A binder for the DUF6265 domain-containing protein from Brevundimonas faced a chemically mixed surface. Aromatic and methionine side chains lay among polar groups on a set of strands and their adjoining loops, so the problem was to cover greasy surface without stripping water from charges and leaving them unpaired.

Target sequence: MPIIAALAAAAALAEPTAADLSWFSGYWLTCEDGQEVSETWSDPRGGLLAGHGMTLAGGRASFEMFRIAPHEGGVAYFAQPGGQPPVIFPATEVTATRAVFVNPENDFPQRITYTLDGDRLTARIDGQMNGQPQDMEWRYRKAELNARCPT

Starting design, a helical minibinder of 63 residues: DTEEIIEKVLSFMSKNFSSAMVSFMERKIKKYMESGDPTPDEREFLIILILMYIAYENENEDE

Predicted complex (target, then binder):
């Protein structure tokens, strides 16, 4: 096997790492639909990205902790709402601009998708909820840490 | 009062669901309230959300 073909084959089999998702890093803000929704992500450190999300809606606040971390030879998205035990979504696709995390056993969502386009990040959830397909997108812009939506 | 019921559902969900799920539910509920003519699927979805809230309330009261 020529060296070039062997390197190409190895690259095709390589499992993703947290470093492949460095584009998550930063503060992401959307002010759509009368809500302030944000996600804050660290850069990759020791095989991890850690972060949190916040929603300000209807005069109330909610939050969620999350991380992208090693799981079964690859990476997974660990969602930890309200200090509860995490729900794990193994990665099924990771590129320079797209990441897909799937857990078919979760009630909803079963799929989480992040897509990067310049300074824009779209987070999408979708799946079945009580037998009906449902989805939602958050269209973030990269912003200065802790920036707020206009009042 | 429909707006009061919506606020109760959203308050419950902010205590027991992820930040993303709270945003999701609030946007879907407001879509119905603003449309004035929701589809049968949208109406069924709203009813399911309300029933899940009621089920959670009953489970928590048993403790």

All structures and binding effects here were computed, and are presumably sensible estimates, but none was measured. The starting binder engaged the target mainly through its second helix, with support from the third. Each candidate was built from, and compared with, the best design so far, called the incumbent.

The candidate with Ser11 to Asp, Asn16 to Tyr and Phe24 to Met looked like a worse binder in the prediction. In the incumbent, the first two positions, on helix 1, only grazed the target, while Phe24 on helix 2 lay against target Phe108, Met129, Gln134 and Met136. The candidate could not be placed reliably, so no new contacts explained the loss.

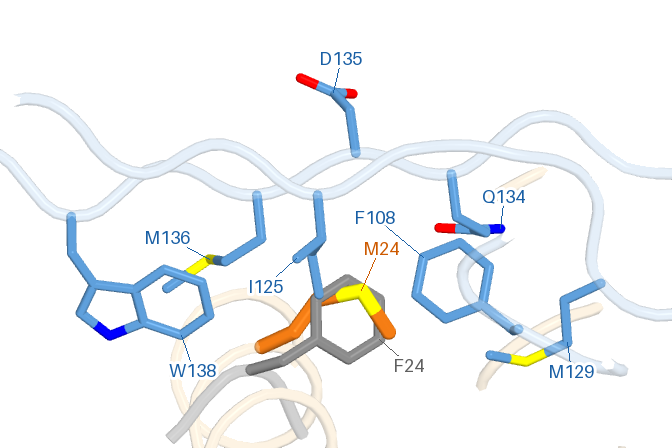
Phe24 to Met near target Phe108, Met129 and Met136, with the old side chain gray, the new one orange and target residues blue. In every panel, a dashed line is a polar contact in that particular model; the text counts only contacts that most of the models share.

Ser11 to Asp, Ser19 to His and Phe24 to Met brought no predicted gain and no loss. Asp11 formed a salt bridge with target Arg60, His19 on helix 2 reached target Glu39, Gly53 and Glu64, and Met24 traded target Met129 for Trp138. Binder Glu26 lost its hydrogen bond to target Gln35. New contacts alone did not guarantee improvement, and the incumbent stayed.

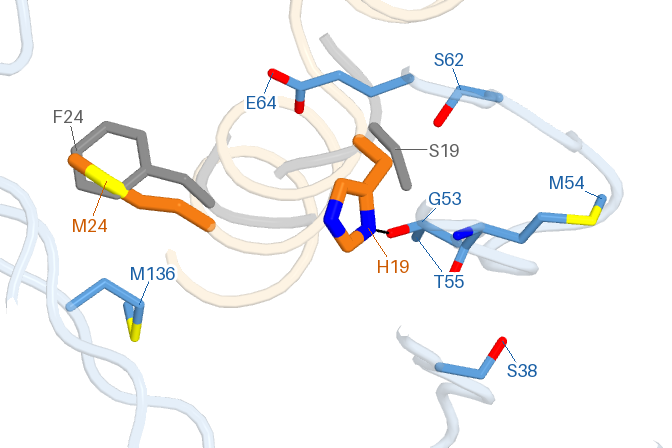
Ser19 to His and Phe24 to Met, with target Met54, Thr55, Glu64 and Met136.

Modelling Leu10 to Val, Ser18 to Arg and Glu44 to Pro suggested poorer binding, and the set was discarded. No dependable pose emerged. Ser18, in the loop before helix 2, had nestled against target Glu64 and Pro81, where arginine may have been too bulky. Proline, lacking a backbone amide hydrogen, may also have disturbed helix 3.

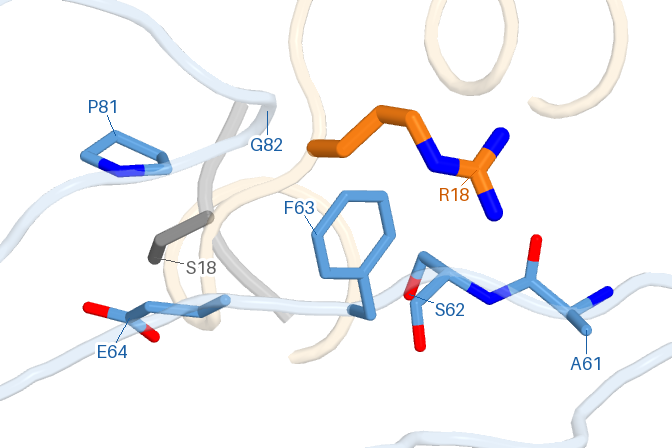
Ser18 to Arg, laid onto the earlier design's pose, near target Phe63, Glu64 and Pro81.

The candidate with Ser19 to His, Ala20 to Leu and Ile48 to Glu looked like a better binder in the model and became the incumbent. Serine had touched target Met54, Thr55 and Phe63; histidine gave up Phe63 but added Glu39, Gly53 and Glu64. Leu20 offered target Trp138 a larger hydrophobic partner, and Glu48 on helix 3 added a hydrogen bond to the existing contact with target Asn130. Their separate contributions could not be told apart.

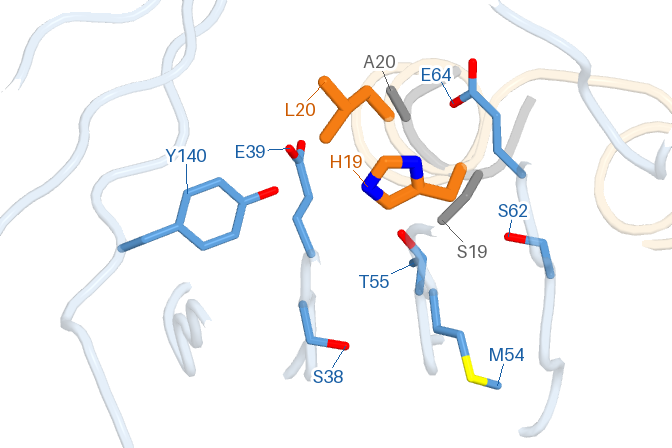
Ser19 to His and Ala20 to Leu, with target Glu39, Met54, Thr55 and Glu64.

His19 to Lys, Met21 to Phe and Glu26 to Asp made a candidate to drop, predicted to bind far worse. Its placement was uncertain. A flexible lysine may have failed to reproduce the histidine ring's fit, and the shorter aspartate may have fallen short of target Arg60, with which Glu26 had paired. Met21 had rested on target Phe108, a reasonable neighbour for another ring.

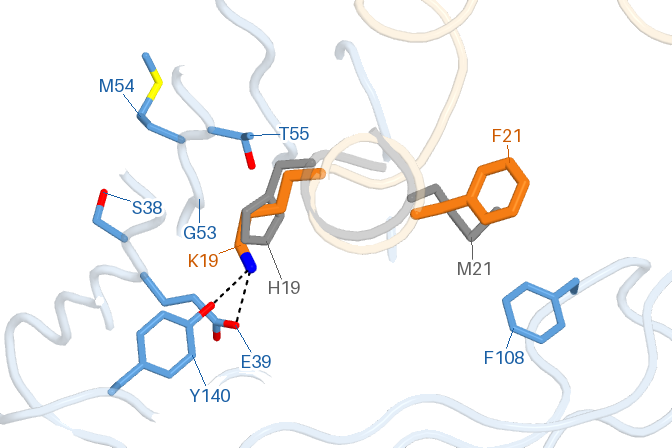
His19 to Lys and Met21 to Phe, with target Glu39, Met54 and Phe108.

Evaluating Leu20 to Phe, Phe24 to Asn and Glu48 to Lys suggested far poorer predicted binding, so the incumbent stood. There was no trustworthy complex to inspect. Phe24 had covered target Phe108, Ile125, Met136 and Trp138, a greasy patch that a small polar amide probably served badly. Extra bulk at binder position 20 and charge reversal at 48 could also have contributed.

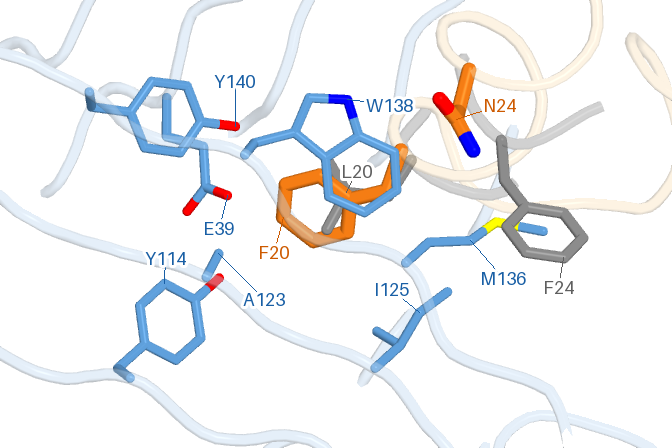
Leu20 to Phe and Phe24 to Asn, with target Ile125, Met136 and Trp138.

The candidate with Asn16 to Ala and Glu26 to His looked like a stronger binder by computation, and both replacements were kept. Ala16 exchanged a hydrogen bond to target Gln84 for packing against that residue and Pro81. His26 stayed beside target Ala57, giving up the salt bridge to Arg60 for a hydrogen bond to Gln35. Binder Lys15 also paired with target Asp107, so the benefit may have been partly indirect.

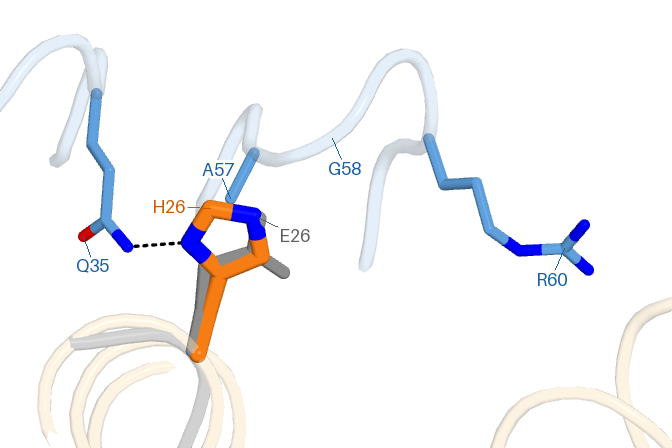
Glu26 to His, with target Gln35, Ala57 and Arg60.

His26 to Phe, Arg27 to Tyr, Lys28 to Arg and Leu49 to Ile were dropped, with much weaker binding expected. The model found no convincing arrangement. On helix 2, Arg27 had formed a salt bridge with target Asp33, and both it and His26 had hydrogen-bonded to target Gln35; the new aromatic rings plausibly broke this network. Lys28 had bonded to target Gln134, while Leu49 had hardly reached the target.

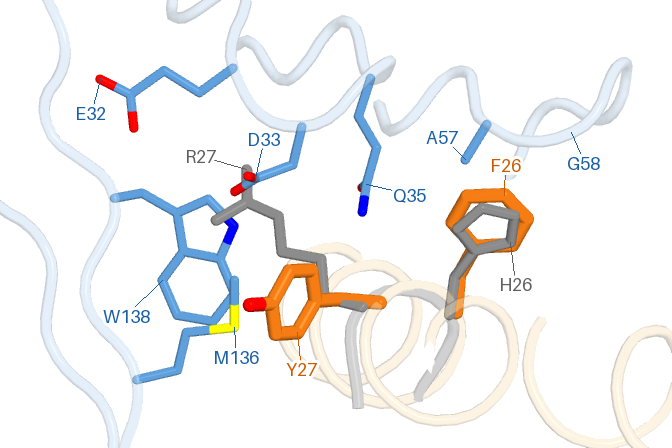
Arg27 to Tyr and His26 to Phe, with target Asp33, Gln35 and Ala57.

Modelling Ala16 to Tyr, Met21 to Phe and Phe24 to Met suggested better binding, giving a new incumbent. Tyr16 retained contact with target Gln84, Phe21 touched target Met129 as well as Phe108, and Met24 kept most of the old ring's partners. All three replacements had appeared in losing candidates, a reminder that the outcome of a group need not apply to each member.

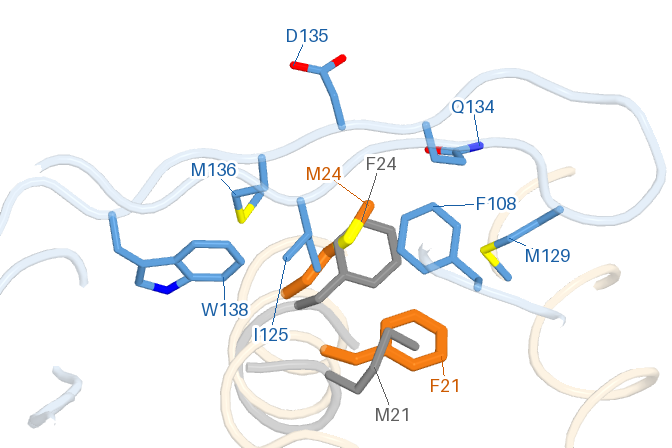
Phe24 to Met and Met21 to Phe, with target Phe108, Met129, Met136 and Trp138.

The candidate with Ser11 to Asp, Leu20 to Lys, Met24 to Lys and Arg27 to His looked like a far worse binder in the prediction and was set aside. It had no reliable pose. Leu20 and Met24 had both met target Trp138 in the hydrophobic patch, where burying lysine charges would probably be costly. Histidine, shorter than arginine and mostly neutral, was also unlikely to preserve the bridge to target Asp33.

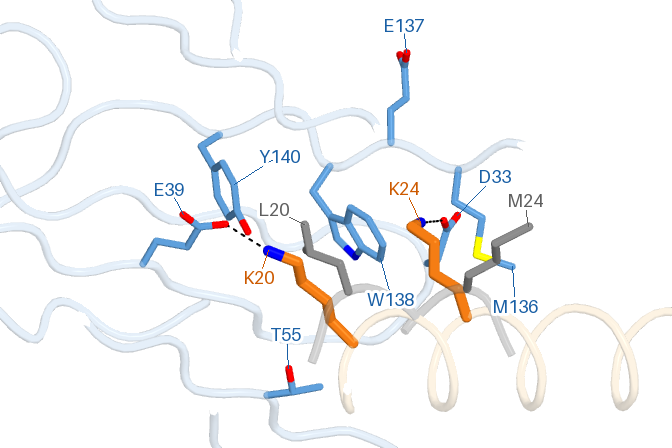
Leu20 to Lys and Met24 to Lys, with target Met136, Trp138 and Tyr140.

Ser14 to Ala, Phe17 to Arg, Ile47 to Lys and Glu57 to Arg made a keeper, predicted to bind better. Loop residue Phe17 had only brushed target Ser62 and Pro81, whereas arginine formed a salt bridge with target Asp107 and a hydrogen bond to the backbone of Phe108. This was the likeliest cause, though never tested alone. Ala14 preserved a backbone hydrogen bond to target Ser62, and the two helix 3 positions made no lasting contact before or after.

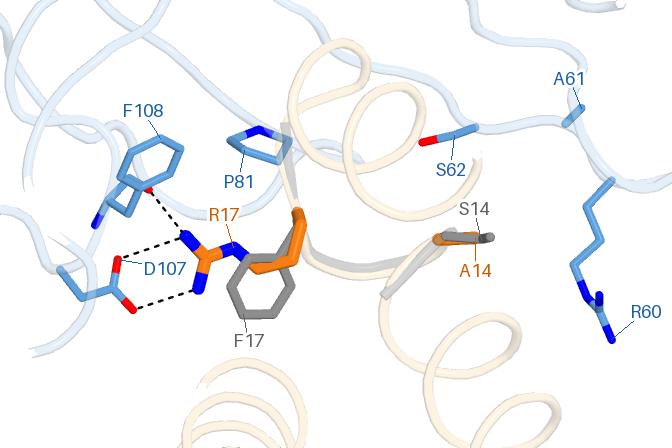
Phe17 to Arg and Ser14 to Ala, with target Ser62, Pro81, Asp107 and Phe108.

Modelling Ser11 to Asp, Met25 to Val and Ile54 to Leu suggested better binding, and all three were carried forward. Asp11 turned a glancing contact with target Arg60 into a salt bridge, while binder Glu7, Leu10 and Ala14 gained contacts with the same arginine. Binder positions 25 and 54 stayed off the interface but may have adjusted the fold. Asp11 had made this bridge earlier without a net gain, so context probably mattered.

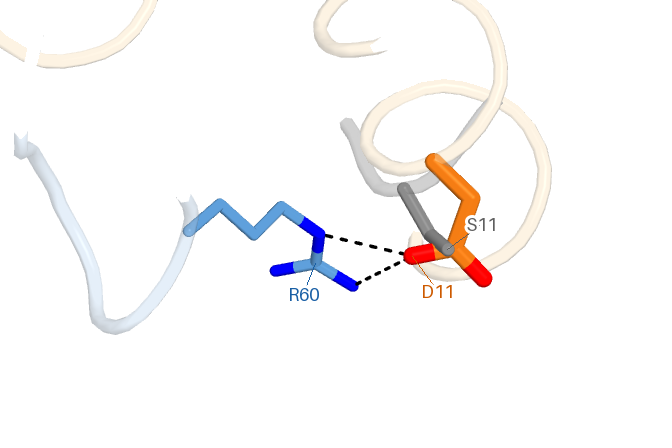
Ser11 to Asp beside target Arg60.

The candidate with Phe12 to Trp, Met13 to Ala and Glu44 to Leu looked like neither a better nor a worse binder in the model, and the incumbent remained. Of the old residues only Met13 had touched the target, faintly at Ser62, and none of the new ones engaged it steadily. Contacts gained and lost elsewhere may have cancelled out.

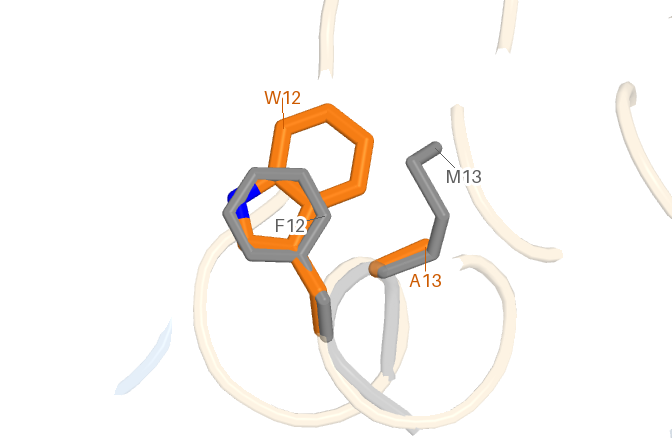
Met13 to Ala and Phe12 to Trp, with no target residue near enough to draw.

Arg17 to Leu, Arg27 to Gln and Glu48 to Asp made a candidate to drop, with weaker binding predicted. Leu17 lost the links to target Asp107 and Phe108, and Gln27 offered target Asp33 a hydrogen bond in place of a salt bridge. Asp48 still bonded to target Asn130, so the lost charge pairs seemed the more probable explanation.

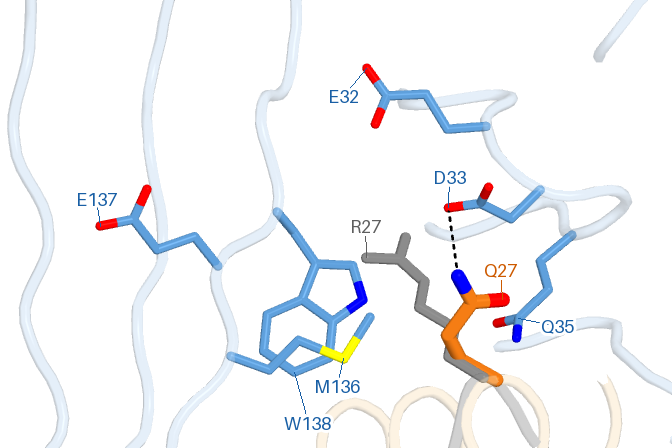
Arg27 to Gln, with target Asp33, Met136 and Trp138.

Modelling Met13 to Ala, Val22 to Ala and Glu44 to Leu suggested essentially unchanged binding, and they were not adopted. Binder position 13 remained marginal, Ala22 on helix 2 lost most of valine's contact with target Ser62, and Leu44 picked up target Gln132. These contacts were perhaps minor, or offset one another.

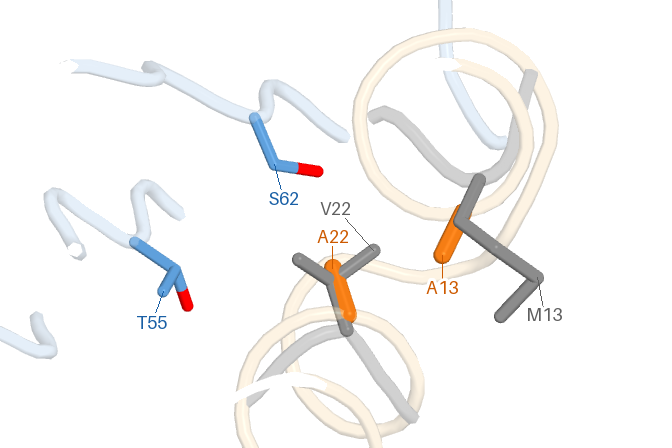
Val22 to Ala and Met13 to Ala, with target Thr55 and Ser62.

The candidate with Tyr16 to Phe, Leu20 to Phe and Phe21 to His looked like a worse binder by computation and was rejected. Phe16 lacked the backbone hydrogen bond to target Gln84, and His21 kept target Phe108 but lost Met129. Phe20 reached further, to target Glu39 and Ala123, while binder His19 lost hydrogen bonds to target Glu39 and Met54. The larger ring may have crowded its neighbour.

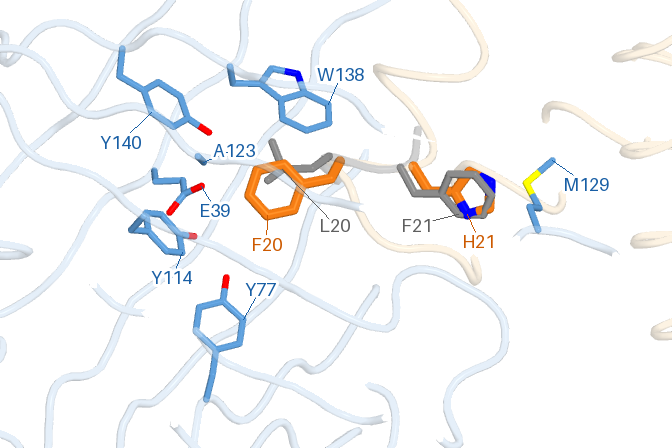
Leu20 to Phe and Phe21 to His, with target Glu39, Ala123, Met129 and Trp138.

The best design overall was the incumbent established by Ser11 to Asp, Met25 to Val and Ile54 to Leu. It was predicted to bind far better than the starting design, with a confidently modelled interface.

Final sequence: DTEEIIEKVLDFMAKYRSHLFVSMVHRKIKKYMESGDPTPDEREFLKELILMYLAYRNENEDE

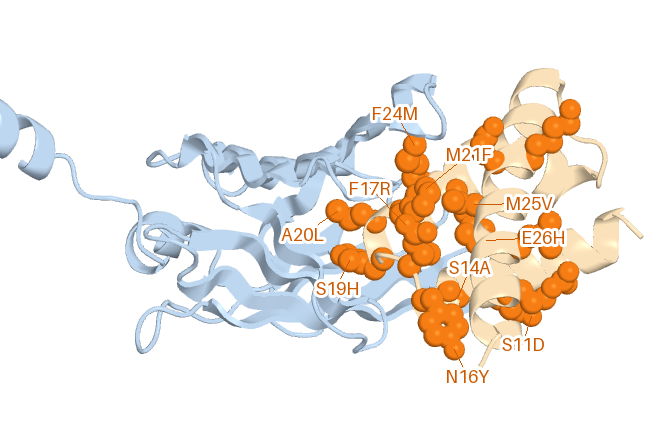
The whole final complex, with the target pale blue, the binder pale orange and side chains that differ from the start as orange spheres.

Taken together, the predictions favored a hydrophobic centre on binder helix 2: leucine at 20, phenylalanine at 21 and methionine at 24, covering target Phe108, Ile125, Met129, Met136 and Trp138. Beside it they favored hydrogen-bonding groups, with His19 facing target Glu39 and Thr55, the unvaried Ser23 facing target Gln35 and Trp138, and Glu48 facing target Asn130. Complementary charges completed the interface, pairing binder Glu7 and Asp11 with target Arg60, binder Arg17 with target Asp107, and binder Arg27 with target Asp33.

Because replacements always came in groups, the warnings were inferences. The predictions disfavored candidates with polar or charged side chains at binder positions 20, 21 or 24, phenylalanine at 20 or lysine at 19, and those that gave up the arginine at 17 or 27.